# Substitutions in an antibody Fv against a CS domain-containing protein

The binder covered a patch of β-strands and adjoining loops on a CS domain-containing protein from Pteriomorphia. This surface mixed charged and small polar side chains with a few hydrophobic ones.

Target sequence: MGDEAAKNIVEPAYLCDEKKKDGYVHVIVSAKGLKTSRSLKGMKIIRKAENAVVNSTFDERSMEVTITGLDKGSLKGKCYQLKIKKLPHDIVKDKSYMEVEDDRVVLYLNKKEKESWYPELESGLETEEDEGETENP

Starting Fv: VH: QVQLQESGAGLVKPSETLSLTCGVAGGSIIGYIWSWIRQPPGKGLEWIGEIGLAGITNYNPSLKSRVTISVDTSKSQFSLKLSSVTAADTAVYYCARVKLIDGVIKGLDYWGQGTLVTVSS VL: DIQMTQSPSILSASVGDRVTITCRASQSVYSFLAWYQQKPGKAPTLVIYDATTLQSGVPSRFSGTESGTEFTLTISSLQPDDFATYYCQQVYSDNPTFGQGTKLEIK

Co-folded model of the target and the binder:
């Protein structure tokens, strides 16, 4: 069972901007069919993924997000991964986070320095697909 | 067991502000989401909005410009203000608790008894 | 905004009847649908949440179904206490709209 779930990892489409939250770069990852529910976390009403497991990892200059469809629903059998091993600039990992929405996941990268990433955002972030194979650090 | 009770003036003049308070007894106001709903006489239910402890999270778009919901944790109360009222705002107003399972919103599981507010000259 | 359309608007039935009330959403709300019962002069009470799950204390003669954007509330053997107005509500969106209601009357 576990081996069948590990195949067919696909890189999702994504967009980047700096327009939503001051001091952050936003990575907007497409996940058509992602379903969310309204939920309370702490003191805030947030969206929670209902038909997929969404995990994110942040480091000082890298990020990864995975979206793994549950055994039922519109994302069954789907697994999306975006891994960026070399971001254009440093981020603060402990202040970086992700939120889910219907049909997308938004990653909030907290900029370590406040300067704009604008030139790099126009060309997109680098993707380390070749370095995403079984070679470990 | 949680009990909710609406209070406030039952008669409001046109163009003035409707103001109601919901008292929460028998349970904690902290850790929940609270809602206001109204029902014009002989008509259906209309959702007004909801609030968590960090402030207003969502309002009915048709009412948003006139509605303020607030919470006072020290008094175990939350409140509704609706400005610039007209006869169309005449309704029974209910406060309610949002049902949560594993933090996920499921509906409204405890309701106050409702209070009629009439908008009339 | 998501519209919830209930049918019928009025349903006449006798004690012992099996009755079904329908609620249709204008777009997908998945299973985030609740049903309420309201008696005259009283606040609504929650009957079903998650489209099919009975609220604690609700008699087992009540049941819910979902298929796509269509939801039903069924009472398998109508009792005198069940004559009331029933509302559906989607709780999926940031504007959790109600249906217009179905009045269940004694025949």

Residues are numbered sequentially along each chain, not by an antibody numbering scheme. All structures and outcomes here came from computational prediction, and none was measured in a laboratory. Each variant was compared with its parent, the best design up to that point.

## Heavy I105→V

Heavy I105 lay in CDR-H3, with unknown partners because the starting Fv could not be placed reliably on the target. Shortening it to valine was expected to reduce affinity. The placement stayed uncertain, so no contact explained the loss.

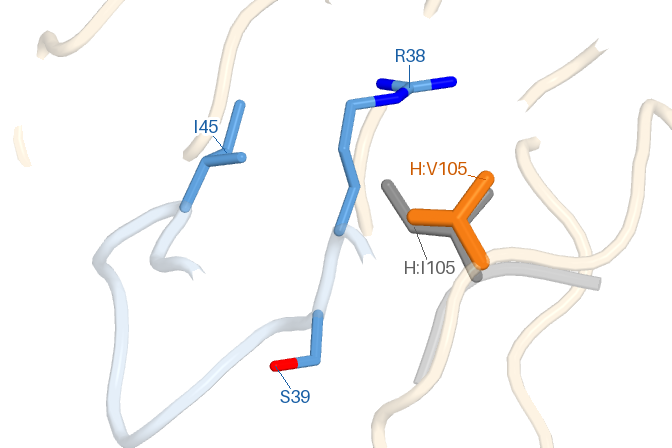
Heavy I105→V near target R38, S39 and I45, with the old side chain gray, the new one orange and target residues blue. The close-ups each come from a single predicted structure, whose polar contacts are dashed; the text goes by what most predictions agree on, which may be fewer bonds.

## Heavy I105→E

Glutamate put a negative charge in place of the same isoleucine, and the variant was predicted to bind more weakly. It also lacked a dependable pose, leaving only the tentative inference that isoleucine's hydrophobic bulk was useful.

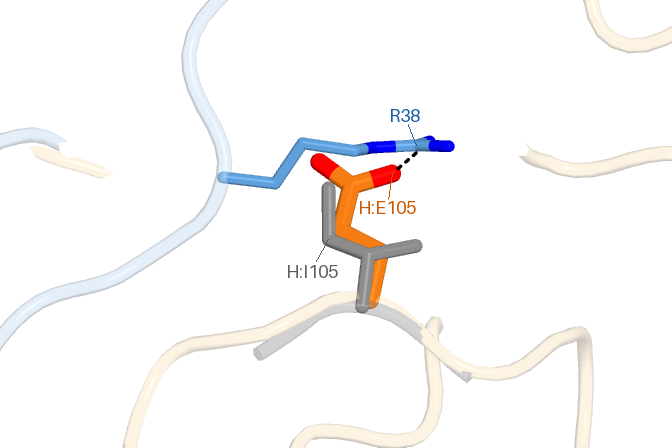
Heavy I105→E beside target R38, with the parent laid onto the variant's pose.

## Light N95→L

In CDR-L3, leucine replaced polar light N95, whose contacts were likewise unknown. Predicted affinity was essentially unchanged. The binding mode remained unresolved, and the starting design stayed the parent.

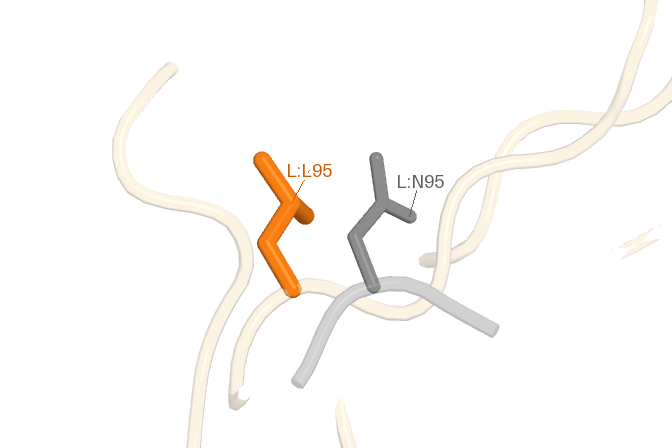
Light N95→L, with no target residue close enough to be drawn.

## Heavy L53→Y

Heavy L53 in CDR-H2, also without assignable partners, became tyrosine. This variant was predicted to bind far more tightly and became the parent.

The complex now had a well-defined pose, in which the tyrosine lay against target L40 and hydrogen-bonded to the backbone of target G42. A broad ring tipped with a hydroxyl probably suited this spot, where a hydrophobic side chain sat beside an accessible loop backbone.

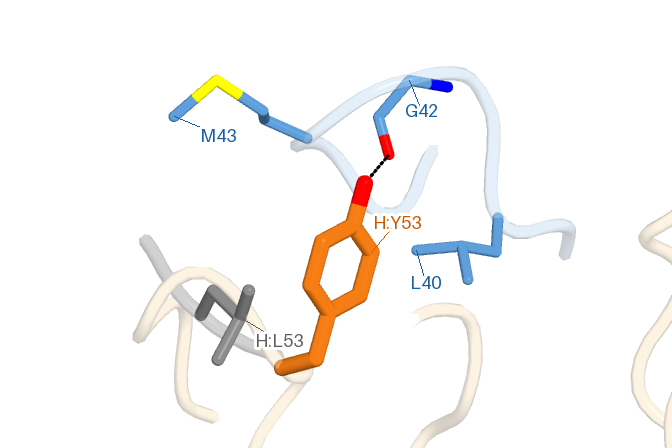
Heavy L53→Y with target L40, G42 and M43.

## Heavy Y53→V

Valine replaced the tyrosine that touched target L40 and G42. A large reduction in affinity was expected, and the Fv could no longer be placed with confidence. Like leucine, valine offered neither a ring nor a hydroxyl, suggesting that hydrophobicity alone was insufficient here.

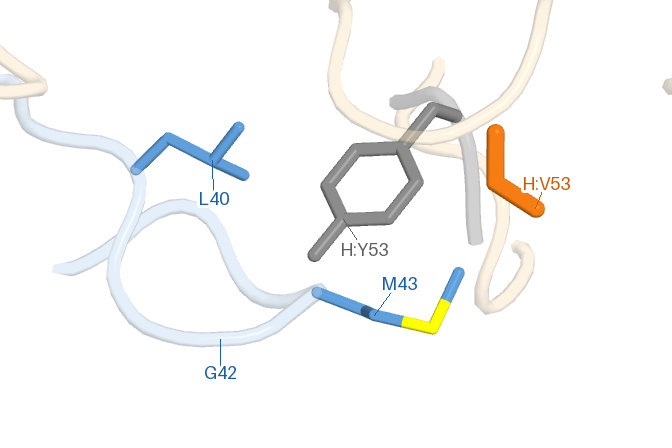
Heavy Y53→V with target L40, G42 and M43.

## Heavy V104→I

Heavy V104 in CDR-H3 only grazed target S37, R38, S39, K48 and E50. With isoleucine there, the Fv was predicted to bind more weakly. The larger side chain brushed the same residues, so the contacts did not account for the difference.

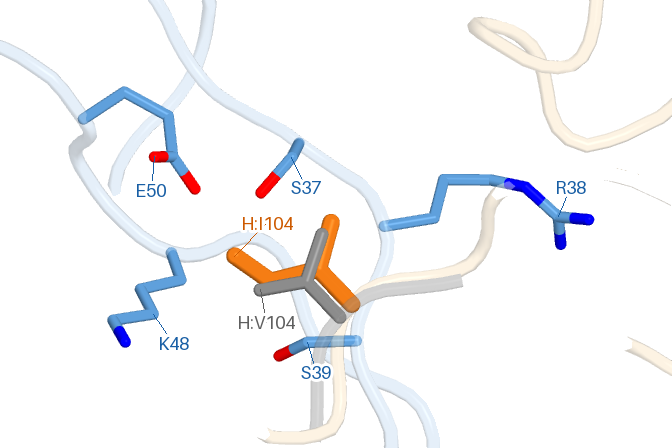
Heavy V104→I among target S37, R38, S39, K48 and E50.

## Light S93→D

Light S93 in CDR-L3 hydrogen-bonded to target R38 through its backbone. Substituting aspartate left the expected affinity about the same, and the parent kept serine. The bond persisted and no salt bridge formed, consistent with a position that contributed mainly through its main chain.

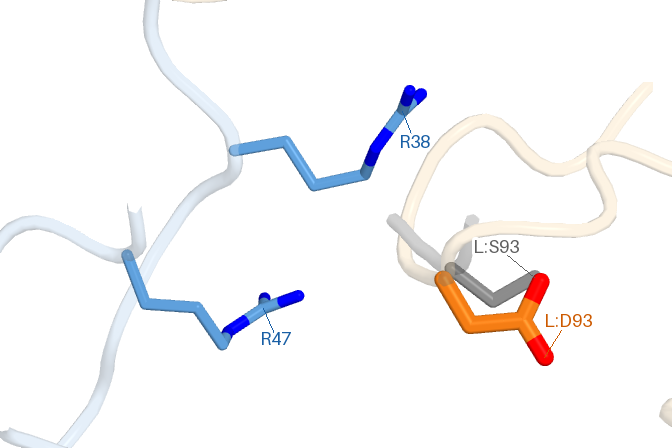
Light S93→D near target R38 and R47.

## Light V91→D

Nearby in CDR-L3, light V91 also made a backbone hydrogen bond to target R38. Aspartate at this position was expected to reduce affinity.

A salt bridge to target R38 replaced the backbone bond, and light F32 gained contact with target T36. The ion pair may not have repaid the lost bond and the cost of stripping water from a carboxylate.

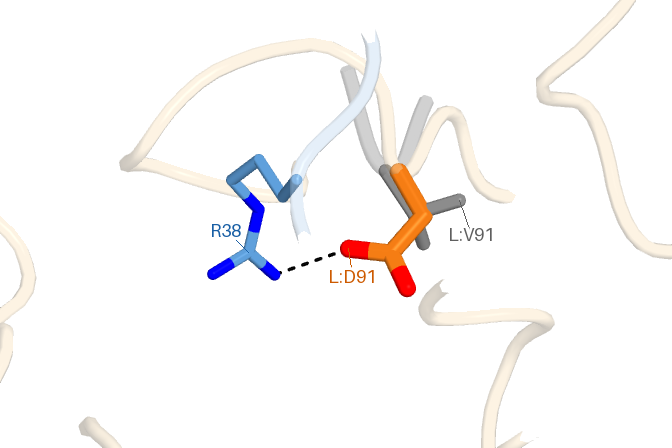
Light V91→D beside target R38.

## Heavy G103→H

Histidine replaced heavy G103, a CDR-H3 residue whose backbone hydrogen-bonded to that of target L40. Weaker binding was predicted. The bond survived, so the cause was unclear, although glycine can adopt backbone angles that strain other residues.

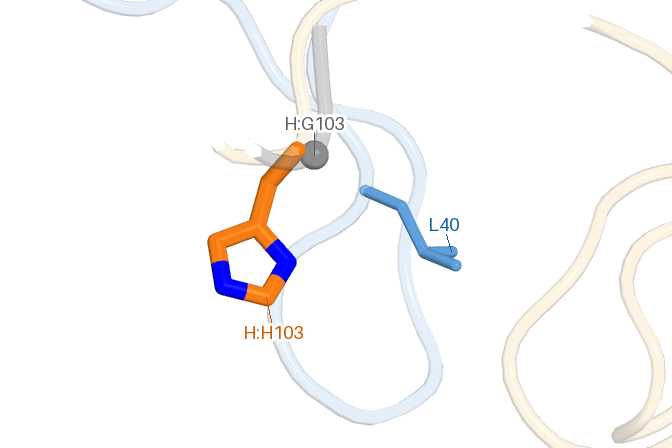
Heavy G103→H beside target L40.

## Heavy I105→T

In the current parent, heavy I105 rested against target R38, and their backbones shared a hydrogen bond. The threonine variant was predicted to bind far more weakly. No reliable pose remained. Threonine kept isoleucine's branching but was smaller and more polar, perhaps a poor match for the arginine's aliphatic stem.

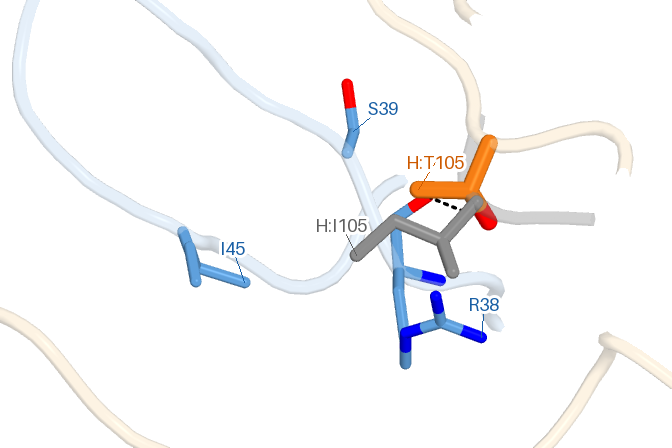
Heavy I105→T with target R38, S39 and I45.

## Heavy I105→Q

Glutamine took the place of the same isoleucine against target R38. This substitution was expected to reduce affinity sharply, and the pose again became uncertain. Together with valine, glutamate and threonine, it suggested that both the size and the nonpolar character of isoleucine mattered.

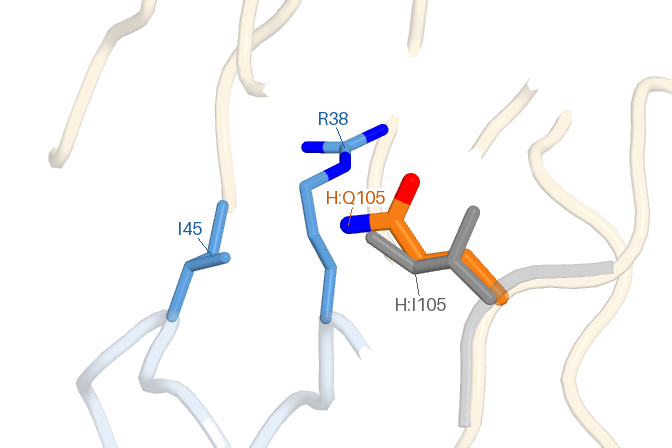
Heavy I105→Q near target R38 and I45, with the variant laid onto the parent's pose.

## Heavy G103→Q

Heavy G103, the backbone partner of target L40, was changed to glutamine. The prediction was for weaker binding.

The backbone bond held and heavy E50 gained contact with target I45, but heavy Y53 lost its packing against target L40. Since histidine had also fared poorly, adding a side chain here may have disturbed the fit of the loop.

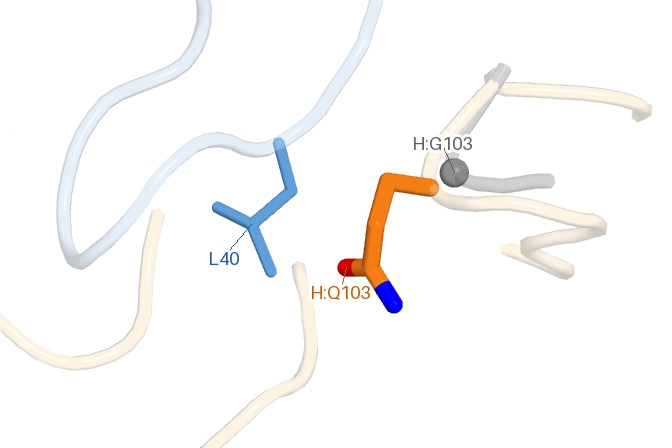
Heavy G103→Q beside target L40.

## Heavy A54→Y

Heavy A54 in CDR-H2 nestled against target M43. Enlarging it to tyrosine gave a variant predicted to bind much more weakly. Its placement was too uncertain to assign contacts, but the ring plausibly overfilled a space suited to a methyl group.

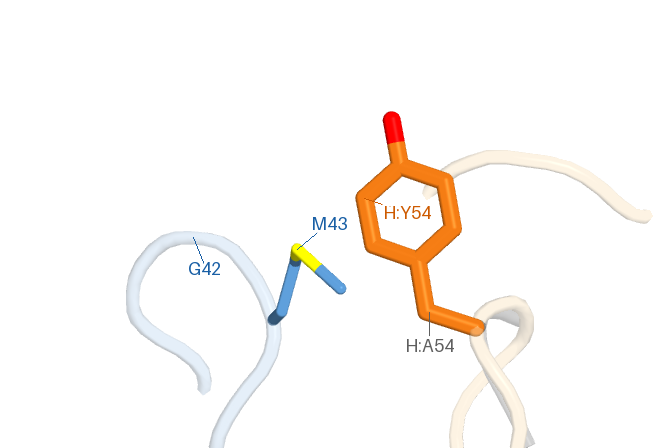
Heavy A54→Y near target G42 and M43.

## Light F32→N

Asparagine replaced light F32 in CDR-L1, whose ring lay against target S37 and E50. The substitution was expected to enhance affinity and was carried forward alongside heavy Y53.

The asparagine hydrogen-bonded to target S37. Elsewhere, heavy I56 gained packing against target I45, and the backbone of heavy D102 bonded to target K48. A small amide probably matched this polar patch better than a phenyl ring and may have let the heavy chain settle closer.

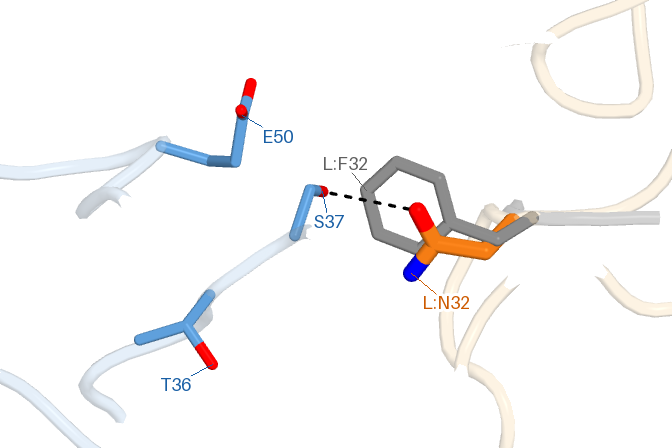
Light F32→N with target T36, S37 and E50.

## Light Y30→N

Light Y30, also in CDR-L1, leaned on target K35 and D102. With asparagine in its place, the variant was predicted to bind more tightly and became the parent.

The new residue kept contact with target K35 while hydrogen-bonding to target D102 and the backbone of target T36. An amide can both donate and accept hydrogen bonds, which likely served this polar edge better than aromatic packing.

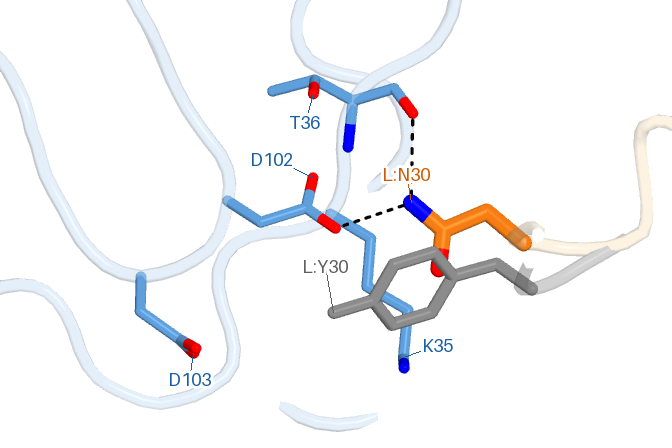
Light Y30→N with target K35, T36, D102 and D103.

## Heavy L53→Y / light F32→N / light Y30→N

The best design combined these three substitutions. It had a confidently modelled interface and was predicted to bind far more tightly than the starting Fv.

Final sequence: VH: QVQLQESGAGLVKPSETLSLTCGVAGGSIIGYIWSWIRQPPGKGLEWIGEIGYAGITNYNPSLKSRVTISVDTSKSQFSLKLSSVTAADTAVYYCARVKLIDGVIKGLDYWGQGTLVTVSS VL: DIQMTQSPSILSASVGDRVTITCRASQSVNSNLAWYQQKPGKAPTLVIYDATTLQSGVPSRFSGTESGTEFTLTISSLQPDDFATYYCQQVYSDNPTFGQGTKLEIK

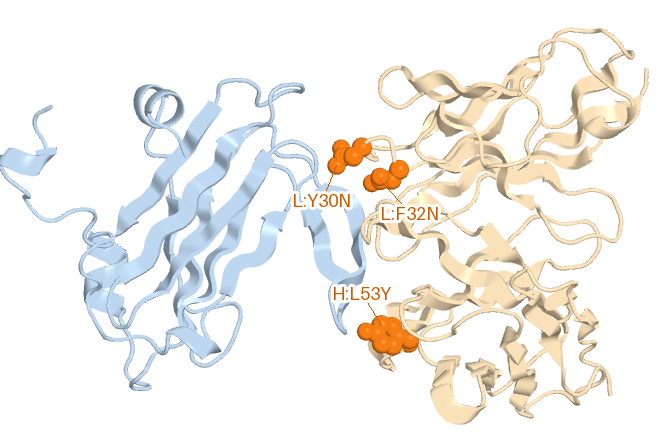
The whole final complex, with the target pale blue, the binder pale orange and the side chains that differ from the start as orange spheres.

## What the predictions favored

Around target L40, M43 and I45, the predictions favored closely fitted hydrophobic packing. Heavy 53 did best as tyrosine, combining a ring with a hydrogen bond, while heavy 54 did better as a small alanine. Heavy I33, I56 and L100 completed this patch, though they were never varied.

CDR-H3 paired with the target backbone at R38 and L40. It fared best with glycine at heavy 103, valine at heavy 104 and isoleucine at heavy 105. Target R38 was also held by the backbones of light V91 and S93 and by salt bridges from heavy E50 and light D94, while light Y92 engaged target R47 and D102. Those last three binder residues went untested. Along target K35 to S37, small hydrogen-bonding amides were preferred to aromatic rings at light 30 and 32.

The predictions argued against aliphatic residues at heavy 53, added bulk at heavy 54, 103 or 104, and smaller or polar residues at heavy 105. Extra acidic residues near target R38 brought no expected gain in affinity: aspartate made little difference at light 93 and was unfavorable at light 91, even though it formed a salt bridge there.